# Nanobody substitutions against a Chryseobacterium DUF2442 domain-containing protein

Target, the DUF2442 domain-containing protein: MKSFDIKEIIGNKGKIVFDDLSTIDISLGIENNIDNLKEDLLQVELVNGNLLDVGWNPSFDIEGYFNVCVIKDYDWMGPFYLKKCNQWNDLNELIKEAIKFNLEK

Starting nanobody, numbered sequentially along the chain: QVQLQESGGGLVQAGGSLRLSCAASGSTSSIKIWGWYRQAPGKQREFVAISHGHYIKDAGSVKGRFTISRDNAKNTVYLQMNSLEPEDTAVYYCNVQTESGEYWGQGTQVTVSA

Backbone model:
């Protein structure tokens, strides 16, 4: 996989607000993309009004992690879903899982 | 810790406009969400508008008349309030959320006369 297909992953389950994630060549790995790994990578308003938010924290830090969040009622202190990973394949699966979790609740 | 200071409130005639400002100081790089809330006398505090990264939303009750914006260089969020109505009379509060906590300003009074 050379890039995420965010439009396909999201489909009709949300409206993409911001997407830098699909522009990254993930075949280069984390280390060779570190200058693209920032706190705001993907923001989607899901069909039930919840927010999907994906970012790398801390920005540009090789010791950082992807945060995959679903936020209900704009409550960042109590996220509806939150998981972390540091690999591209894991990120792809977490985004799909977060959307599925959001639909089942 | 984040400290917030609202300004820009006041008395205005119906149909008029105001711009509220909220300046943040302290650990401002940790702020994820900027928000405006309001509380009219005898009512519960209600959501007005929110800015979360590239996402912006306002409450249905303000009927698209209010616009949130921010200036990251000044650590300041604004609320542009147009076509004001007497029912918009309230204390308006700035709110921010970080991973470690939620912080509120002291509020600024907006009074809209008929």
């Amino acid at each position: 996989m050379k890039s995420f297909d965010i439009k396909e992953i999201i489909g009709n389950k949300g409206k993409i607000v911001f997407d830098d994630l699909s522009t990254i060549d993930i075949s280069l790995g984390i280390e060779n993309n570190i200058d693209n790994l920032k706190e705001d990578l993907l923001q989607v308003e899901l069909v039930n009004g919840n927010l999907l938010d994906v970012g790398w924290n801390p920005s540009f830090d090789i010791e950082g992690y992807f945060n995959v969040c679903v936020i209900k009622d704009y409550d960042w202190m109590g996220p509806f879903y939150l998981k972390k990973c540091n690999q591209w394949n894991d990120l792809n699966e977490l985004i799909k899982e977060a959307i599925k979790f959001n639909l089942e609740k | 810790q984040v400290q917030l200071q609202e300004s820009g409130g006041g008395l205005v005639q119906a149909g008029g406009s105001l711009r509220l400002s909220c300046a943040a100081s302290g650990s401002t790089s940790s702020i994820k969400i900027w928000g405006w809330y309001r509380q009219a006398p005898g009512k519960q505090r209600e959501f007005v508008a929110i800015s979360h990264g590239h996402y912006i939303k306002d409450a249905g009750s303000v009927k698209g008349r209010f616009t949130i914006s921010r200036d990251n260089a000044k650590n300041t969020v604004y609320l542009q309030m147009n076509s004001l109505e007497p029912e918009d009379t309230a204390v308006y509060y700035c709110n921010v959320q970080t991973e470690s906590g939620e912080y509120w300003g002291q509020g600024t009074q907006v009074t809209v006369s008929a």

All structures and changes in binding described here are computed predictions, not measurements.

## Histidine 52 to threonine, tyrosine 55 to lysine, glutamine 97 to valine

Problem: How does this CDR2 and CDR3 variant compare with the parent, the best design so far?

Solution: Predicted affinity falls sharply, so the starting design remains the parent. Its His52 hydrogen-bonds to target Gln43 and Asp53, Tyr55 to target Glu45, and Gln97 to a target loop's backbone. The variant cannot be placed reliably, and no single substitution can be blamed.

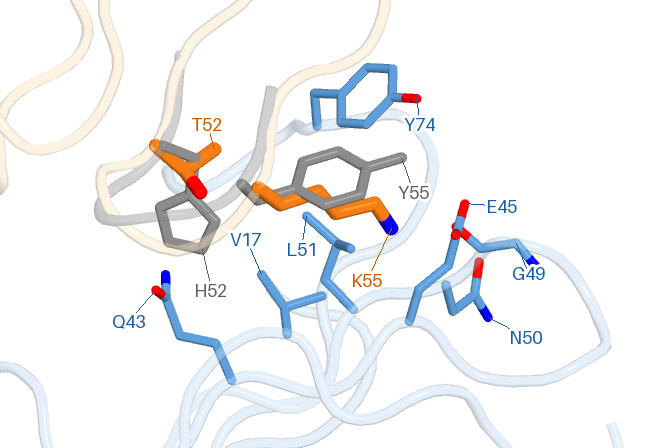
Tyrosine 55 to lysine and histidine 52 to threonine, overlaid on the parent's pose, with old side chains gray, new ones orange and target residues, including Gln43, Glu45 and Tyr74, blue. Here and below, any dashes link polar atoms that lie close in one sampled model; only those that persist from model to model count as bonds in the text.

## Histidine 52 to valine, lysine 57 to methionine

Problem: What do two hydrophobic substitutions in CDR2 do?

Solution: The variant underperforms in silico, with an uncertain pose. Lys57 only grazes the target, whereas His52 lies against target Asp53 and Trp76, so losing its ring is the likelier cause.

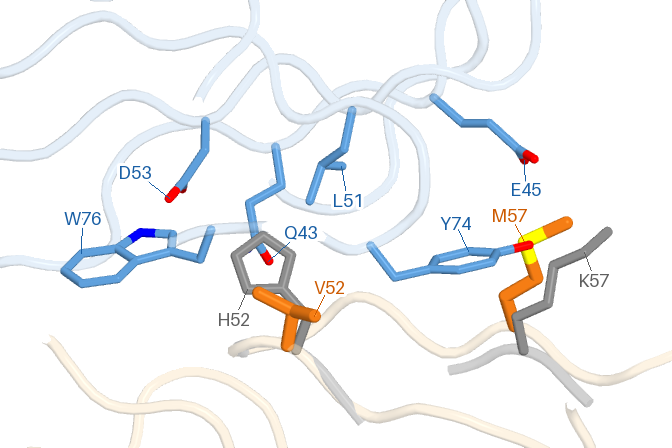
Histidine 52 to valine and lysine 57 to methionine near target Glu45, Asp53 and Trp76.

## Isoleucine 33 to tyrosine, isoleucine 50 to tyrosine

Problem: How do aromatic rings fare here in CDR1 and CDR2?

Solution: They are predicted to weaken binding. Ile33 rests on target Trp76 and Ile50 on target Tyr74. No dependable pose emerges, perhaps because two more rings crowd this aromatic loop.

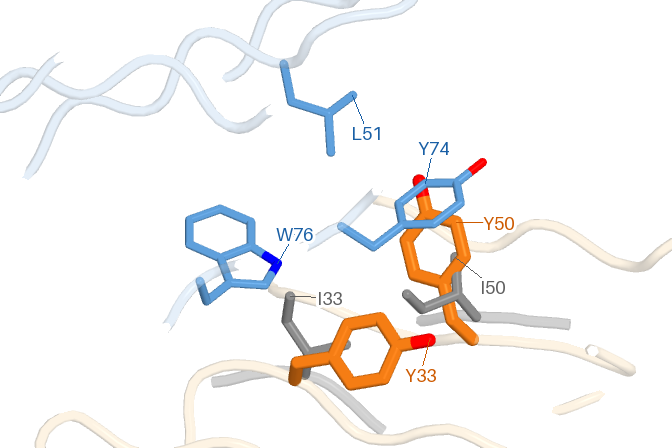
Isoleucines 33 and 50 to tyrosine beside target Tyr74 and Trp76.

## Isoleucine 50 to methionine, glycine 53 to serine, lysine 57 to leucine

Problem: How does this triple change in CDR2 compare?

Solution: It comes out far behind in the prediction, without a trustworthy pose. Ile50 packs against target Tyr74, while Gly53 and Lys57 hardly reach the target. Glycine may permit a turn that serine strains, but the effects cannot be separated.

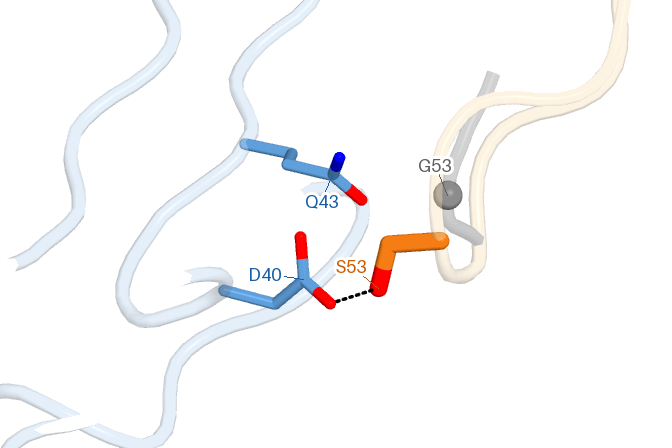
Glycine 53 to serine near target Asp40 and Gln43.

## Lysine 32 to valine, histidine 54 to tryptophan, tyrosine 55 to alanine

Problem: What follows from these CDR1 and CDR2 substitutions?

Solution: The variant is predicted to bind much more weakly, and its placement is unresolved. Lys32 lies on target Trp76, His54 on target Phe18, and Tyr55 across target Val17, Glu45, Leu51 and Tyr74. Disturbing all three patches is probably too much.

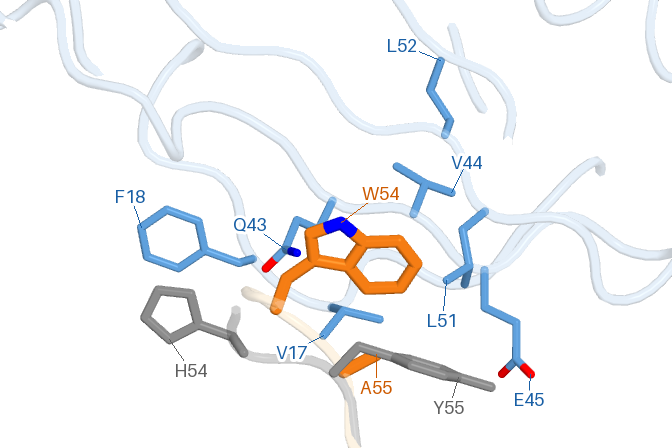
Tyrosine 55 to alanine and histidine 54 to tryptophan, overlaid on the parent's pose, near target Val17, Phe18 and Glu45.

## Histidine 54 to lysine

Problem: What does a positive charge at this CDR2 position do?

Solution: Predicted affinity drops steeply, and no reliable pose remains. His54 leans on target Phe18 and makes a backbone hydrogen bond with target Gln43. A compact ring presumably suits this strand surface better than a flexible, charged chain.

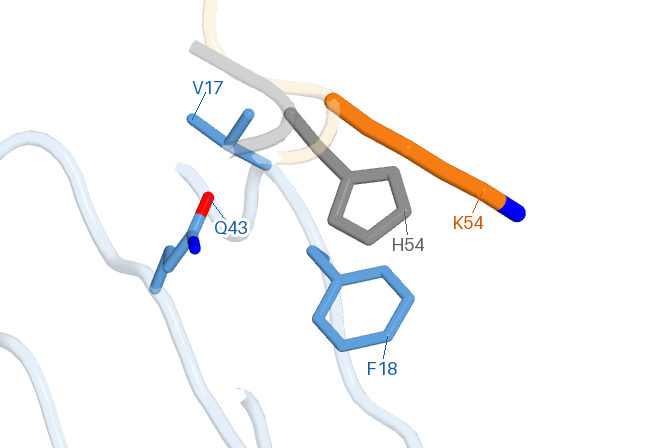
Histidine 54 to lysine near target Val17, Phe18 and Gln43.

## Glutamine 97 to valine

Problem: How does this CDR3 substitution fare alone?

Solution: It underperforms in silico, leaving the pose in doubt. Gln97 hydrogen-bonds to the backbone of target Tyr74 and Trp76, which valine's side chain cannot do.

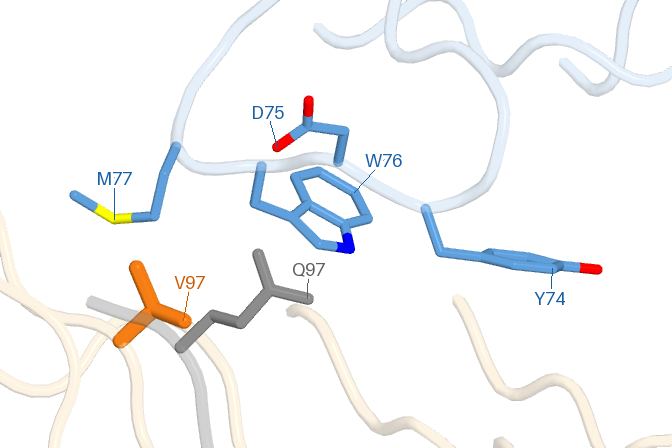
Glutamine 97 to valine beside target Tyr74 to Met77.

## Glutamine 97 to isoleucine

Problem: What about a larger hydrophobic side chain here?

Solution: This variant is also predicted to bind more weakly than the parent, with no convincing pose. Extra bulk apparently cannot replace the amide's hydrogen bonds.

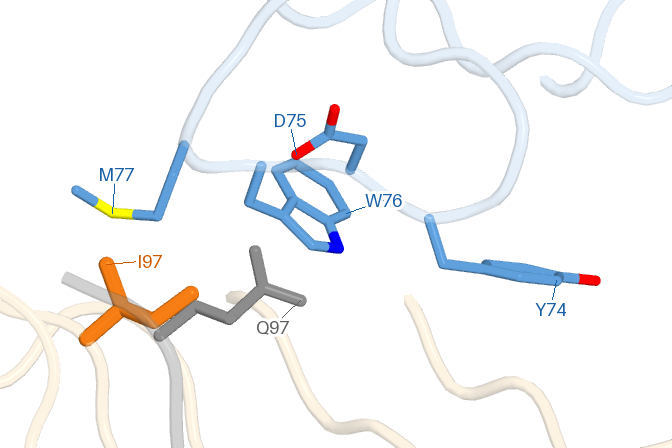
Glutamine 97 to isoleucine beside target Tyr74 to Met77.

## Tyrosine 55 to alanine

Problem: What happens when this CDR2 side chain alone is shortened?

Solution: Predicted affinity falls, and the pose becomes uncertain. Alanine likely cannot cover target Val17 and Leu51, and it has no hydroxyl to offer target Glu45.

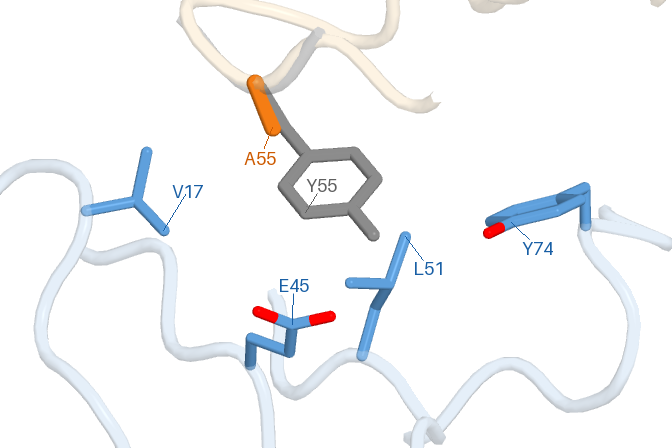
Tyrosine 55 to alanine, overlaid on the parent's pose, near target Val17, Glu45 and Leu51.

## Isoleucine 33 to leucine, tyrosine 55 to histidine

Problem: How do these conservative CDR1 and CDR2 substitutions compare?

Solution: They come out behind in the prediction, without a secure pose. Histidine may be too short to reach target Glu45 as Tyr55 does, though leucine could also alter the packing on target Trp76.

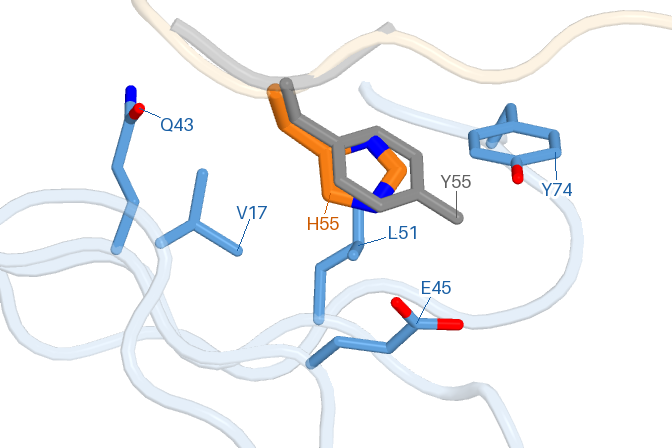
Tyrosine 55 to histidine near target Val17, Glu45 and Leu51.

## Histidine 52 to phenylalanine

Problem: What does a nonpolar ring do at this CDR2 position?

Solution: It is predicted to strengthen binding greatly, and the variant becomes the parent. Phe52 gives up the hydrogen bond to target Asp53 but keeps the backbone bond with Gln43 and the packing on Asp53 and Trp76, and adds target Leu51. Binder Gln97 gains a hydrogen bond to target Met77's backbone. Filling this partly hydrophobic site seems to matter more than the lost polar contact.

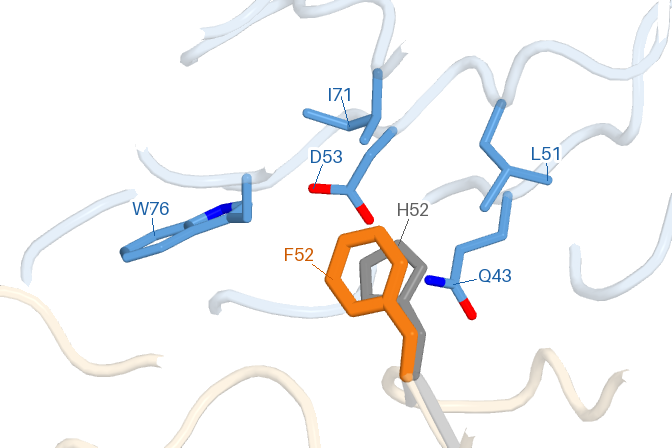
Histidine 52 to phenylalanine among target Leu51, Asp53 and Trp76.

## Lysine 32 to arginine, threonine 98 to serine, glutamate 99 to threonine

Problem: How does this CDR1 and CDR3 variant compare with the new parent?

Solution: Predicted affinity rises, and all three substitutions carry forward. Lys32 forms one salt bridge, with target Glu39, whereas Arg32 reaches Glu39, Asp40 and Asp53 while staying on Trp76. Position 98 remains peripheral, and Thr99 packs on target Trp76 as glutamate does. Arginine's broad guanidinium plausibly suits the acidic cluster, but removing glutamate's charge could also help.

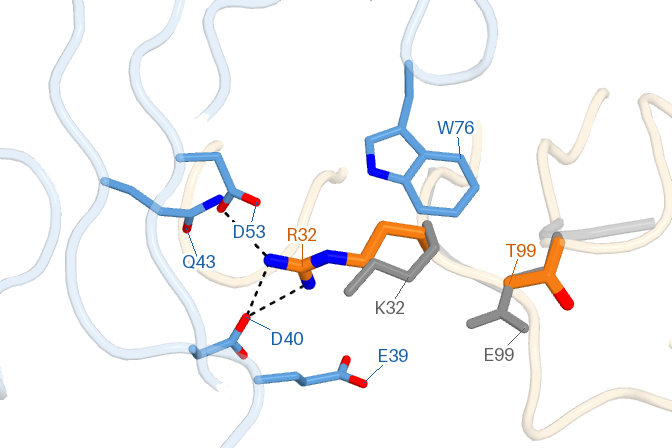
Lysine 32 to arginine and glutamate 99 to threonine near target Glu39, Asp40, Asp53 and Trp76.

## Isoleucine 33 to valine, phenylalanine 52 to glycine, glutamine 97 to lysine

Problem: What results from one substitution in each CDR?

Solution: The variant underperforms badly in silico and has no credible pose. All three parent residues touch target Trp76. Glycine removes a whole ring, and lysine probably cannot reproduce glutamine's hydrogen bonds to the target backbone.

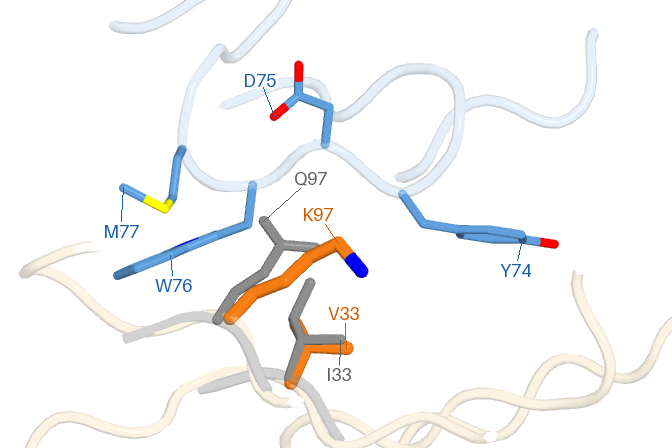
Glutamine 97 to lysine and isoleucine 33 to valine, overlaid on the parent's pose, near target Tyr74 to Met77.

## Tyrosine 55 to asparagine

Problem: How does a small amide fare at this CDR2 position?

Solution: It is predicted to weaken binding severely, and the pose is unreliable. Asparagine can hydrogen-bond but likely cannot span target Val17, Leu51 and Glu45. Like the earlier replacements, it lacks tyrosine's combination of ring and reach.

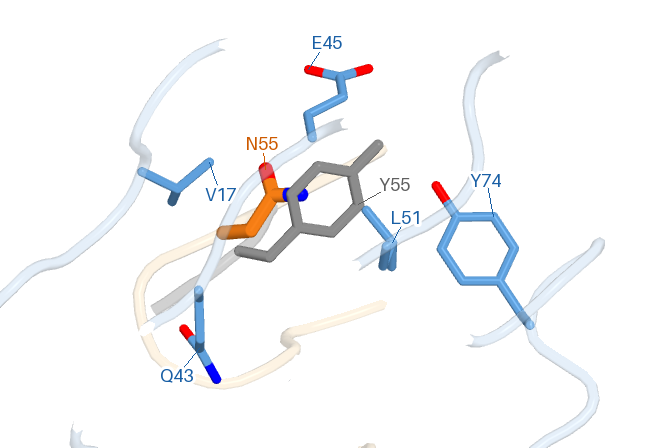
Tyrosine 55 to asparagine near target Val17, Glu45 and Leu51.

## Isoleucine 33 to methionine, glycine 101 to methionine

Problem: What do methionines in CDR1 and CDR3 do?

Solution: The variant comes out ahead in the prediction and becomes the parent. Met33 stays on target Trp76, and Met101, like glycine, only brushes target Met77. Binder Ile50 gains Trp76, and Phe52 now packs on target Gln43 but leaves Ile71. Both Phe52 and Tyr55 lose backbone hydrogen bonds with Gln43. These mixed shifts do not clearly explain the gain.

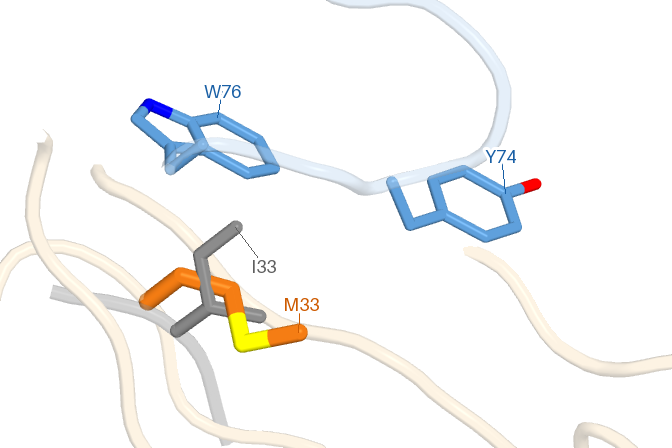
Isoleucine 33 to methionine beside target Tyr74 and Trp76.

## Phenylalanine 52 to aspartate, threonine 99 to isoleucine, serine 100 to glycine

Problem: How do these CDR2 and CDR3 substitutions compare?

Solution: Predicted affinity falls a long way. Position 99, on target Leu82 in this parent, adds Cys69 and Trp76, and Gly100 gains a backbone hydrogen bond with Trp76. However, Asp52 loses all the ring's packing, and binder Arg32 loses its salt bridge with target Asp40. Putting a negative charge near target Asp53, in place of a ring, probably outweighs the additions.

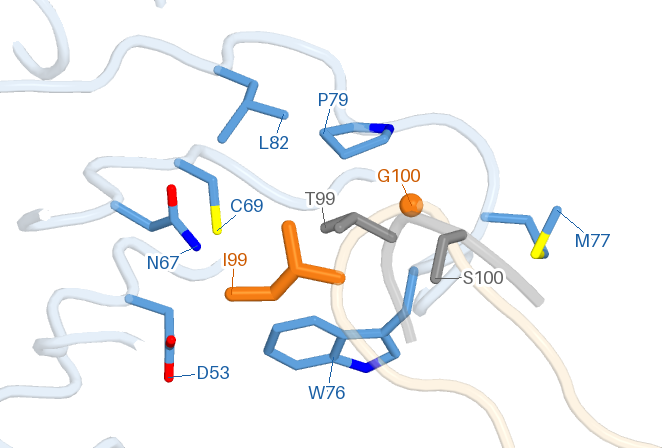
Threonine 99 to isoleucine and serine 100 to glycine near target Cys69, Trp76 and Leu82.

## Isoleucine 50 to leucine, serine 98 to threonine, serine 100 to proline

Problem: What is the effect of reshaping these CDR2 and CDR3 residues?

Solution: The variant is predicted to bind more weakly. Leu50 keeps target Tyr74 but loses Trp76, and binder Phe47 slips off Tyr74 as Met33 gains it. Positions 98 and 100 remain marginal. Poorer packing on the aromatic loop may be responsible, though proline could also constrain CDR3.

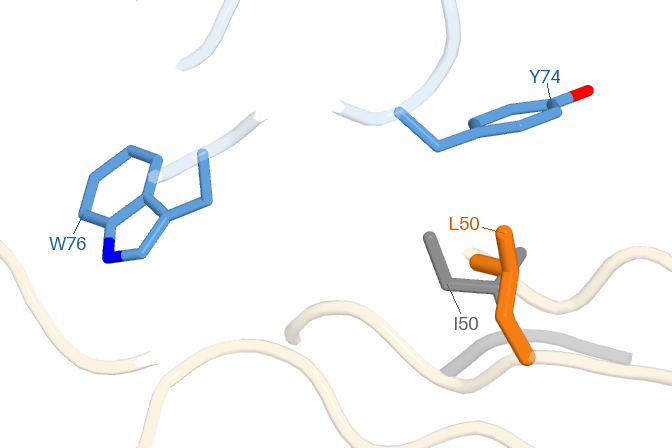
Isoleucine 50 to leucine beside target Tyr74 and Trp76.

## Arginine 32 to lysine, methionine 33 to isoleucine

Problem: What happens when both CDR1 positions revert to their starting residues?

Solution: The variant comes out far behind in the prediction. Lys32 loses arginine's salt bridges with target Asp40 and Asp53 and its packing on Trp76, while Ile33 stays on Trp76. Binder Gln97 also loses its bond to target Met77. This supports a role for arginine without isolating it.

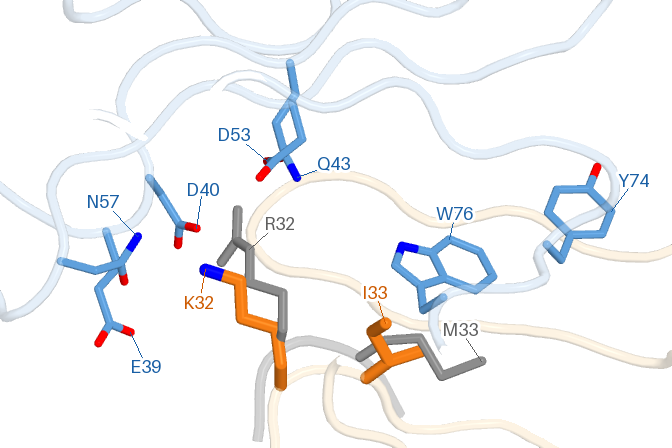
Arginine 32 to lysine and methionine 33 to isoleucine near target Asp40, Asp53 and Trp76.

## What this target wants

The best design carries Arg32, Met33, Phe52, Ser98, Thr99 and Met101. It far outperforms the starting nanobody in silico, and its interface is modelled with confidence.

Final nanobody: QVQLQESGGGLVQAGGSLRLSCAASGSTSSIRMWGWYRQAPGKQREFVAISFGHYIKDAGSVKGRFTISRDNAKNTVYLQMNSLEPEDTAVYYCNVQSTSMEYWGQGTQVTVSA

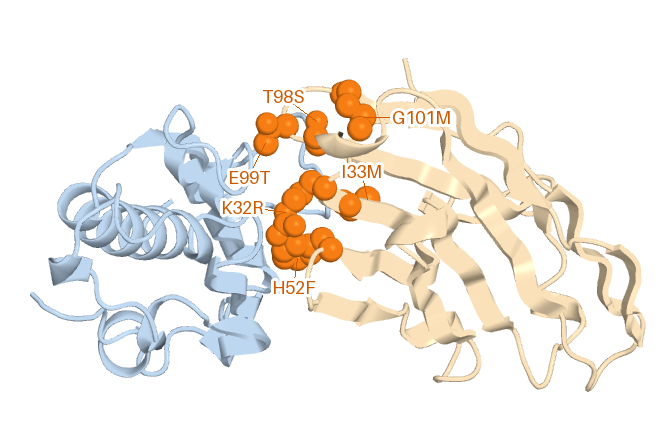
The final complex, with the target pale blue, the binder pale orange and side chains that differ from the start as orange spheres.

The predictions favor rings in CDR2 against the target's strands: Phe52 on Leu51 and Asp53, His54 on Phe18, and Tyr55 across Val17 and Leu51, hydrogen-bonded to Glu45. Around the target's Tyr74 to Met77 loop, they favor hydrophobic packing from binder Met33, Ile50 and framework Phe47, with Gln97's amide bonding to the backbone. Arginine at binder position 32 appears to suit target Asp40 and Asp53, although it was only tested alongside other changes.

The predictions argue against lysine at binder position 54, smaller residues at 55 and aliphatic residues at 97. Less directly, since other substitutions accompanied them, they disfavor small or acidic residues at 52 and paired tyrosines at 33 and 50.